The starting design was a helical minibinder of 94 residues, set against a pyridoxamine 5'-phosphate oxidase N-terminal domain-containing protein from Candidatus Roizmanbacteria. All structures and binding outcomes described here were computed, and none was measured.

Target sequence: MKNTKQRLLEYLKGLKFMSVATHDKHLWTAWVYYVIDDDFNLYFVSQPDTDHCKSILKNGEIACAIADSHQNVTDKKVGIQLYGTASQLTDLQQLRWMLNLWNKVNPGIDKIINLKNIQKKIIKSRVFKVVPQKIKWFNEELYKEKEFEVFHF

Starting binder sequence: NEEQKEKDKKKAKKIDDLFEKFYEEMLKEFKEKGDEEAIEDLVLAGMLFIQSLEDFEVGAISFEQFKRDTLEILRQFAKNYEIPKDLIEKIEKV

Folding the sequences together gives this model.
Amino acid sequence: MKNTKQRLLEYLKGLKFMSVATHDKHLWTAWVYYVIDDDFNLYFVSQPDTDHCKSILKNGEIACAIADSHQNVTDKKVGIQLYGTASQLTDLQQLRWMLNLWNKVNPGIDKIINLKNIQKKIIKSRVFKVVPQKIKWFNEELYKEKEFEVFHF
Amino acid sequence: NEEQKEKDKKKAKKIDDLFEKFYEEMLKEFKEKGDEEAIEDLVLAGMLFIQSLEDFEVGAISFEQFKRDTLEILRQFAKNYEIPKDLIEKIEKV
């Protein structure tokens, strides 16, 4: 029988899209697609000249919100609030693994993000790693009147 | 100061020349062997290098940070592949 942490990981693996809140001089937010590893690290790809990438390079403190955007107000609520740190991924082995996973879960993206386009500098995207410190998982079906569980990392 | 910036630019050029030579030599070797995984790792190492160099050129990081980034890329690459003799030492001396 799976514990709630394993169920949280399965929930996060079933979603692809998140809001990232960043802070340099003032608060900012961006939507990004993500993948997640078995240690709850999340990864996303973004252009370096975007506001959230510039902010993260100066201040890695971030918050994320993750939920299925098609939930109706009458549904039992399910969603994530996350606090953690974002930084550029520079480990070559992890980078290759993450790009392979990224291309697998996003069918067709490999015609855009591939070695040829990277070599020609057509793709200048950077990969960011989010290391969670705290995740609050709202799940009304699972937690009933408690509504949520908090996970510390 | 302007004198220090010019010195750092010259140093970065030396590192760029060393890395480009390394990249072309390794790419030729891996293509001859048909080692697709090595080519992927080399391209990713090159991508990280170019990103760090661009960050230095626009003033987002110092020369010393660019140098550290380059050395880290090469040390990671060297865990799985033989690299030119003394390359890391040559870059450390810049």
């Amino acid at each position: 029988m799976k514990n709630t942490k394993q169920r949280l990981l399965e929930y996060l693996k079933g979603l692809k899209f998140m809001s990232v809140a960043t802070h340099d001089k003032h608060l900012w937010t961006a939507w990004v697609y993500y993948v997640i590893d078995d240690d709850f690290n999340l990864y996303f790809v973004s252009q370096p000249d975007t506001d959230h990438c510039k902010s993260i390079l100066k201040n890695g403190e971030i918050a994320c919100a993750i939920a299925d955007s098609h939930q109706n107000v009458t549904d039992k609520k399910v969603g994530i609030q996350l606090y953690g740190t974002a930084s550029q991924l520079t480990d070559l082995q992890q980078l290759r693994w993450m790009l392979n996973l990224w291309n697998k879960v996003n069918p067709g993206i490999d015609k855009i993000i591939n070695l040829k386009n990277i070599q020609k500098k057509i793709i200048k995207s950077r990969v960011f790693k989010v290391v969670p410190q705290k995740i609050k998982w709202f799940n009304e079906e699972l937690y009933k009147e408690k509504e949520f569980e908090v996970f510390h990392f | 100061n302007e004198e220090q910036k010019e010195k750092d630019k010259k140093k970065a050029k030396k590192i760029d020349d060393l890395f480009e030579k390394f990249y072309e030599e390794m790419l030729k070797e891996f293509k001859e062997k048909g080692d697709e995984e090595a080519i992927e790792d080399l391209v990713l190492a090159g991508m990280l290098f170019i990103q760090s160099l661009e960050d230095f050129e626009v003033g987002a990081i110092s020369f010393e940070q660019f140098k550290r980034d380059t050395l880290e890329i090469l040390r990671q690459f060297a865990k799985n592949y033989e690299i030119p003799k003394d390359l890391i030492e040559k870059i450390e001396k810049v």

The binder's second helix supplied most of the interface. Its Val43, Leu44, Met47 and Leu48 covered a hydrophobic patch comprising target Leu92, Leu95, Leu115 and Ile118. At one end, its Glu37 and Asp41 formed salt bridges with target Arg96, and at the other, its Asp55 paired with target Arg126. From helix 3, binder Gln76 hydrogen-bonded to the backbone of target Thr90 and Leu92. Each step altered the best binder so far, called the baseline. Residues below are the binder's unless marked as the target's.

The first step changed methionine 47 to phenylalanine, leucine 48 to valine, glutamine 51 to alanine and glutamate 54 to lysine. Together these improved predicted binding and became the baseline. Met47 had rested on target Ile118, whereas the broader ring also reached target Leu95, Ile113 and Ile123. Val48 kept only its contact with target Thr90, Ala51 exchanged glutamine's hydrogen bonds for a backbone hydrogen bond to target Arg126, and Lys54 remained peripheral. Helix 1 also engaged, through Asp16, Tyr23 and Leu27. Fuller packing may have helped, but the step did not separate the four contributions.

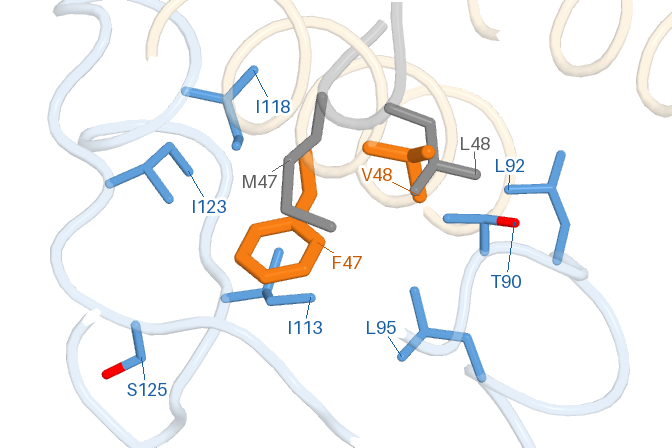
Methionine 47 to phenylalanine and leucine 48 to valine near target Thr90, Leu95, Ile113 and Ile118, with old side chains gray, new ones orange and target residues blue. Dashes in these pictures mark polar contacts in a single prediction; some don't hold up in repeat predictions, and the text doesn't count them.

Changing glutamine 76 to leucine brought a steep decline in predicted binding. Leucine has no amide to bond with the backbone of target Thr90 and Leu92. It held no lasting contact, and the binder docked differently, suggesting that those hydrogen bonds had anchored it.

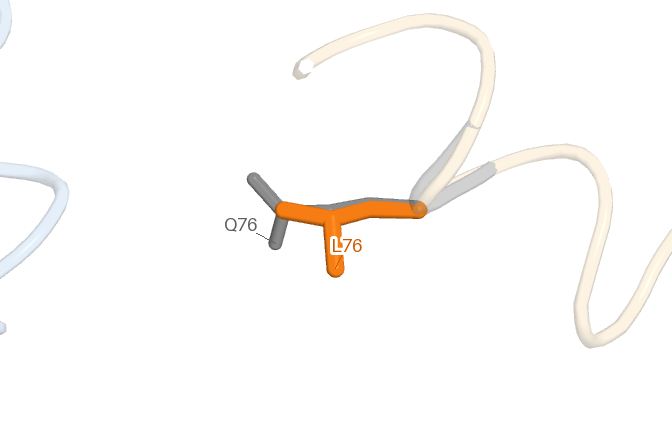
Glutamine 76 to leucine, with the binders superimposed.

In the modelled complex, the glutamate 37 to aspartate variant bound about as favorably as the baseline and was not kept. Glu37 had only grazed target Arg96 in that baseline, while the shorter acid formed a salt bridge with it. The extra ion pair apparently added little.

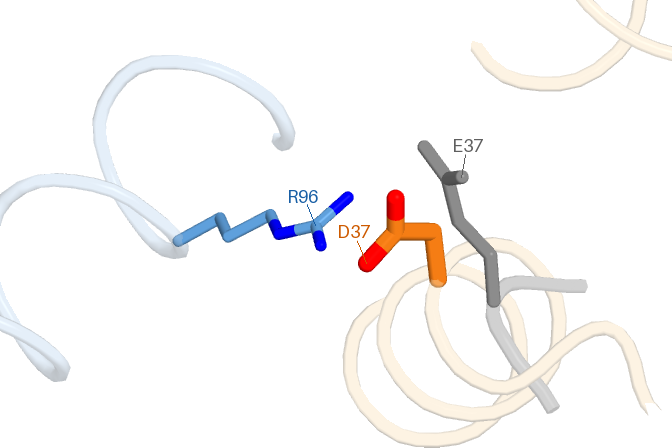
Glutamate 37 to aspartate beside target Arg96.

Leucine 44 to arginine was evaluated next, and the prediction was neutral, so leucine stayed. Leu44 had lain against target Leu95 and Arg96, whereas arginine met target Ile123 in a different binding arrangement. This step therefore did not show that the original site could accept a positive charge.

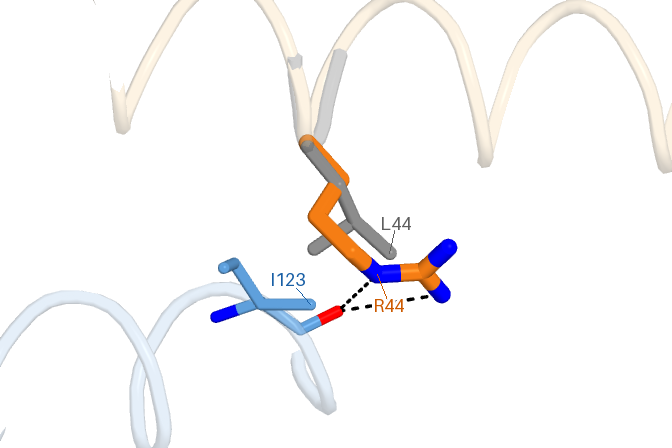
Leucine 44 to arginine near target Ile123, with the binders superimposed.

Isoleucine 50 to alanine, alanine 51 to tyrosine, aspartate 55 to leucine and glutamine 76 to serine, applied together, yielded a binder predicted to be far looser. It could not be placed reliably on the target. The substitutions removed the side chains that had covered target Ile118 and Ile123, paired with target Arg126 and bonded to the target backbone, while adding bulk at position 51. Any of these could have hurt.

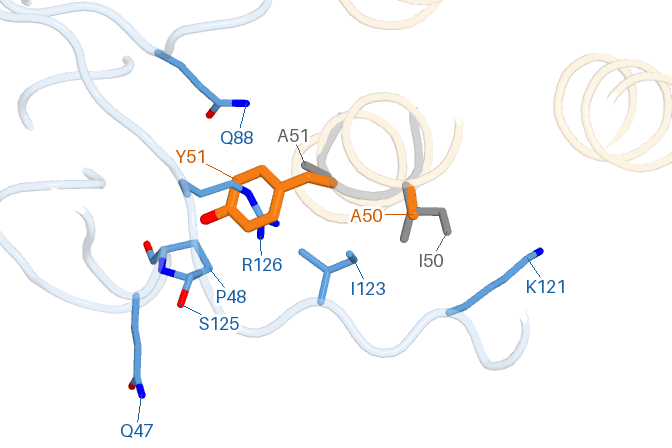
Alanine 51 to tyrosine and isoleucine 50 to alanine, overlaid on the baseline's placement near target Lys121, Ile123 and Arg126.

When introduced alone, phenylalanine 47 to isoleucine severely impaired predicted binding, again leaving no trustworthy placement. Isoleucine is hydrophobic too, but it is shorter and branches near the backbone, so it probably could not span target Leu95, Ile113, Ile118 and Ile123 as the ring had.

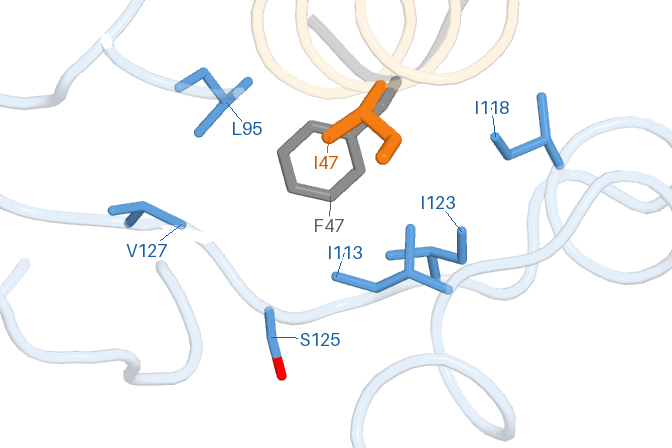
Phenylalanine 47 to isoleucine among target Leu95, Ile113, Ile118 and Ile123.

With lysine 54 to arginine came a decline in predicted binding. Lysine had brushed target Lys121, Ile123 and Arg126, and arginine brushed only the last of these. The charge was unchanged, and such faint contacts did not explain the loss.

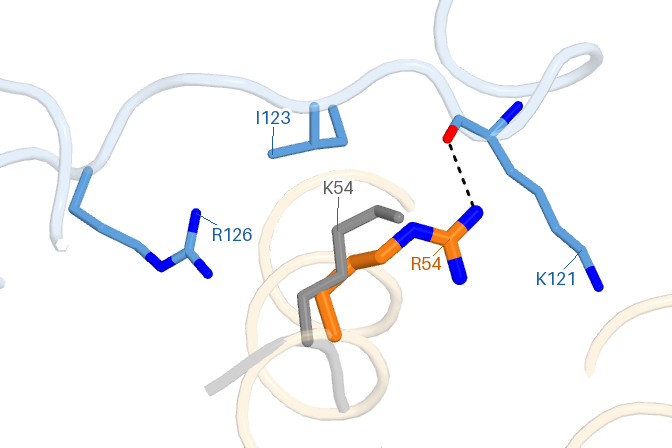
Lysine 54 to arginine near target Lys121, Ile123 and Arg126.

A variant combining aspartate 41 to threonine, lysine 54 to leucine, aspartate 55 to glutamate and isoleucine 73 to valine was computed to bind far less favorably than the baseline. The binder sat differently, with none of the new side chains firmly engaged. Losing the salt bridges to target Arg96 and Arg126 may have mattered, although no single substitution could be blamed.

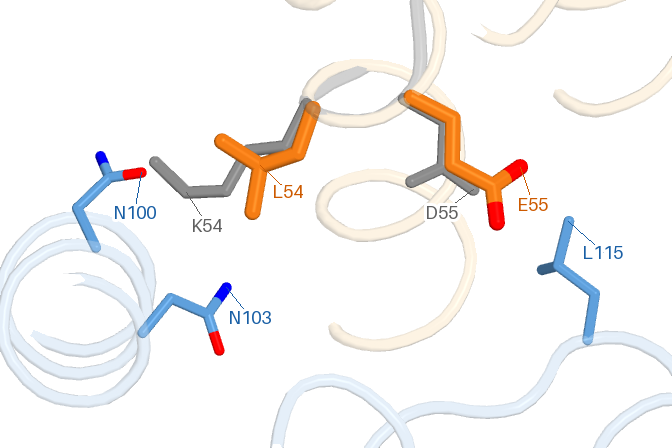
Aspartate 55 to glutamate and lysine 54 to leucine near target Asn100, Asn103 and Leu115, with the binders superimposed.

For glutamine 76 to arginine, the prediction was strongly unfavorable. Although arginine can donate hydrogen bonds, it did not reproduce those to target Thr90 and Leu92, and merely skimmed target Ile118. The binder shifted, and Ala51 lost its backbone bond to target Arg126. Since leucine had also fared badly, the site seemed to need glutamine's particular length and amide group.

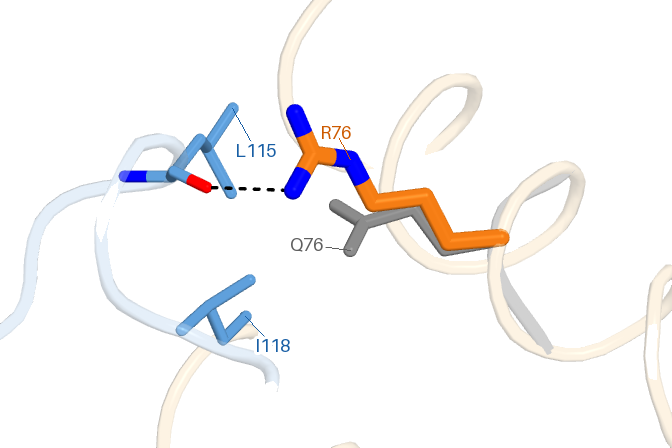
Glutamine 76 to arginine near target Leu115 and Ile118, with the binders superimposed.

Aspartate 41 to methionine yielded a much tighter predicted binder, which became the baseline. The salt bridge to target Arg96 gave way to packing against both that arginine and target Leu92. Glu40 also settled against target Arg96, and Leu44 reached target Ile113. Arginine has a hydrocarbon stem as well as a charged tip, and a flexible nonpolar side chain probably suited that stem and the neighboring leucine better than an acid did.

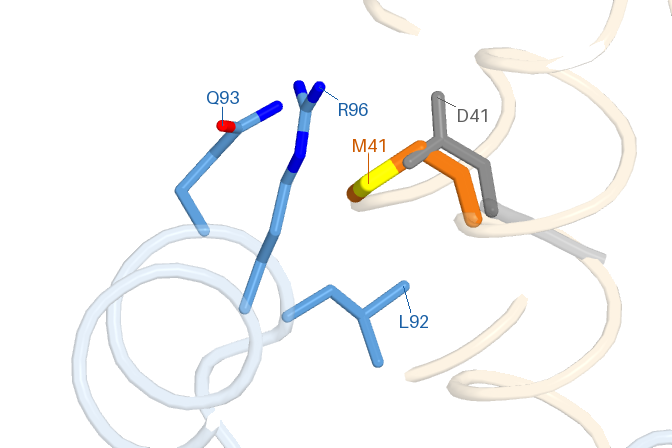
Aspartate 41 to methionine beside target Leu92, Gln93 and Arg96.

Introduced into this baseline, glutamate 72 to serine had essentially no effect on predicted binding and was dropped. Neither side chain made sustained contact with the target.

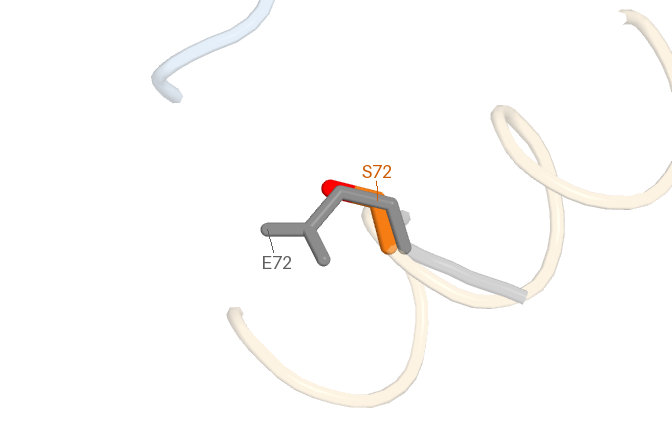
Glutamate 72 to serine on the binder.

Combining methionine 41 to aspartate, phenylalanine 47 to isoleucine, valine 48 to leucine and aspartate 86 to glycine produced a large fall in predicted binding. The binder slid, bringing Asp41 to target Lys124, Ile47 to target Leu99 and Leu48 to target Ile118, while position 86 stayed out of contact. The result agreed with the single substitutions that had favored Met41 and Phe47.

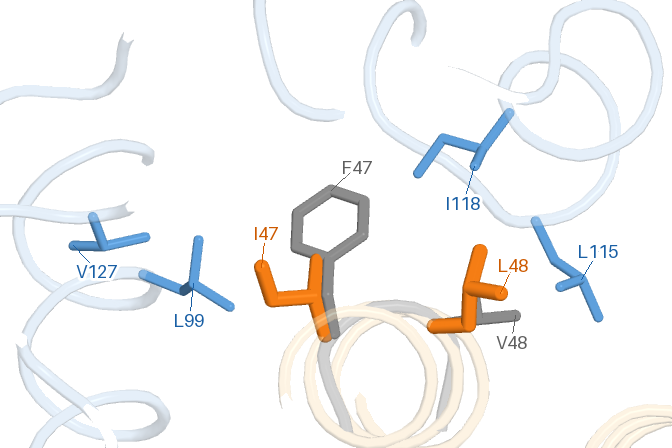
Phenylalanine 47 to isoleucine and valine 48 to leucine near target Leu99 and Ile118, with the binders superimposed.

In the modelled complex, the arginine 75 to asparagine variant roughly matched the baseline and was not adopted. Despite being next to Gln76, neither residue engaged the target consistently.

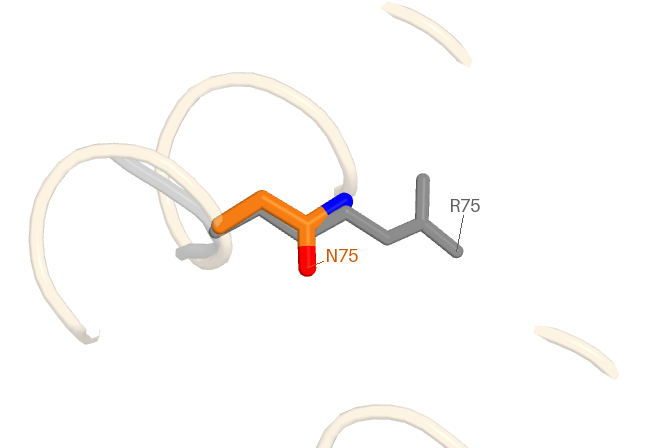
Arginine 75 to asparagine on the binder.

Glutamate 20 to glutamine, phenylalanine 47 to valine, aspartate 55 to glutamine and alanine 60 to methionine were evaluated together, and the prediction was strongly unfavorable. In a rearranged complex, Gln20 hydrogen-bonded to target Arg96, Val47 met target Leu95, Leu99 and Ile113, and the other two made only glancing contacts. Loss of the ring and of the salt bridge to target Arg126 were both plausible causes.

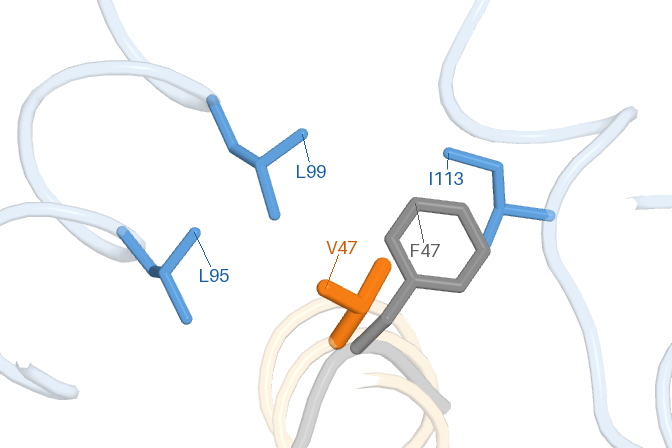
Phenylalanine 47 to valine near target Leu95, Leu99 and Ile113, with the binders superimposed.

Leucine 27 to tyrosine, alanine 51 to valine, aspartate 55 to glutamate and phenylalanine 77 to glycine together yielded a far looser predicted binder. Positions 51 and 55 left target Arg126 for the region around target Leu115, which position 27 abandoned for target Thr90. Gly77 lost phenylalanine's light touch on target Leu92. The new contacts apparently could not compensate for the lost arrangement.

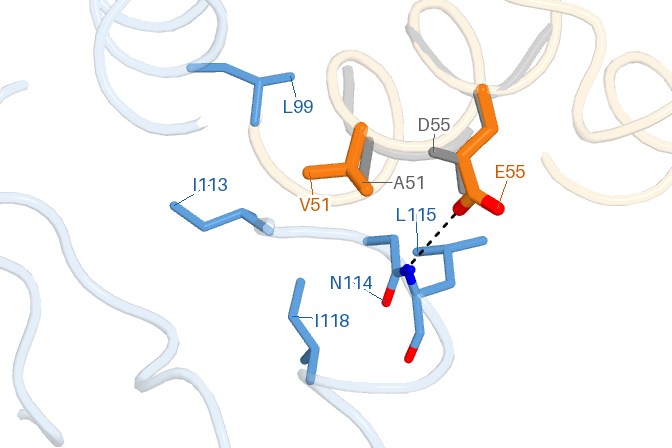
Alanine 51 to valine and aspartate 55 to glutamate near target Asn114, Leu115 and Ile118, with the binders superimposed.

When introduced into helix 1, tyrosine 23 to phenylalanine improved predicted binding and was carried forward. Tyrosine had leaned on target Ile118, and phenylalanine covered target Leu115 as well. Val43 gained contact with target Ile118 and Lys54 with target Ile123, although Phe47 let go of target Leu95. Removing the hydroxyl probably let the ring sit more comfortably on this nonpolar surface.

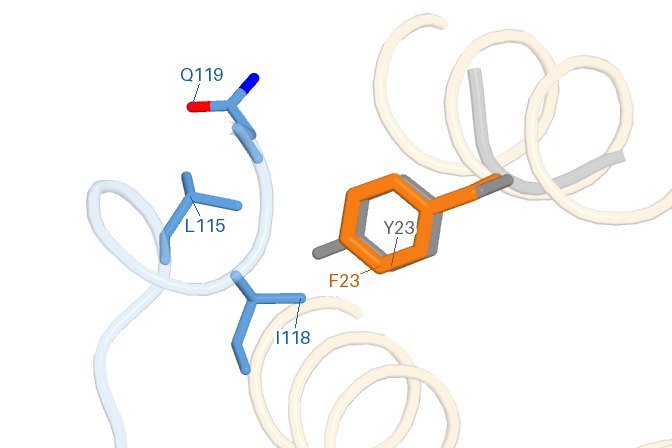
Tyrosine 23 to phenylalanine beside target Leu115, Ile118 and Gln119.

Changing glutamate 24 to methionine brought no appreciable shift in predicted binding, and the baseline stood. Glutamate had scarcely reached target Gln119, and methionine found no stable partner.

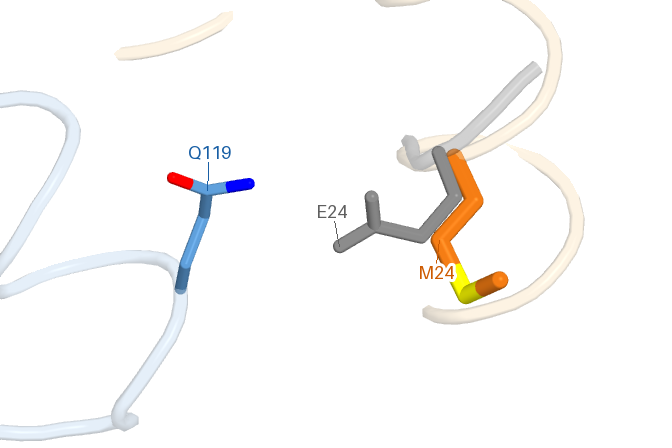
Glutamate 24 to methionine near target Gln119.

The best design differed from the start by Phe23, Met41, Phe47, Val48, Ala51 and Lys54. It was predicted to bind far better than the starting binder, with a confidently modelled interface.

Final binder sequence: NEEQKEKDKKKAKKIDDLFEKFFEEMLKEFKEKGDEEAIEMLVLAGFVFIASLKDFEVGAISFEQFKRDTLEILRQFAKNYEIPKDLIEKIEKV

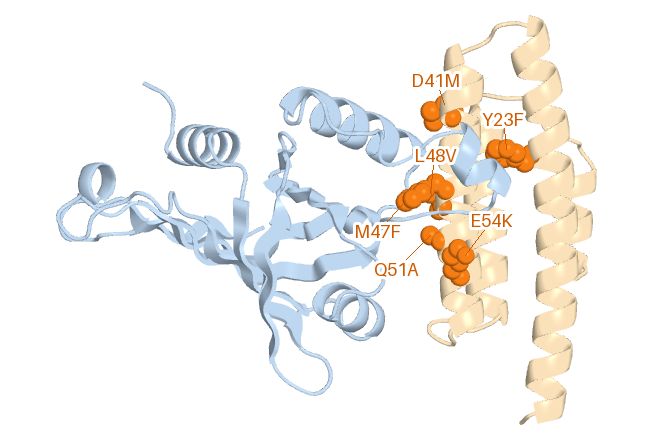
The final complex, with the target pale blue, the binder pale orange and side chains that differ from the start as orange spheres.

Against this target, the predictions favored a hydrophobic core held in register by polar contacts. They preferred phenylalanine at 47, among target Ile113, Ile118, Ile123 and Val127, and at 23, over target Leu115 and Ile118. At 41 they preferred methionine to aspartate, despite the nearby target Arg96. Glutamine at 76 was the best-supported polar anchor, bonding to the backbone of target Thr90 and Leu92. A small Ala51 and an acidic Asp55 beside target Arg126 also appeared worth keeping, although they were only changed in combinations.

The predictions argued against smaller branched residues at 47, leucine or arginine at 76, and arginine at 54. Single substitutions at positions with little or no target contact, such as 24, 72 and 75, offered no predicted gain.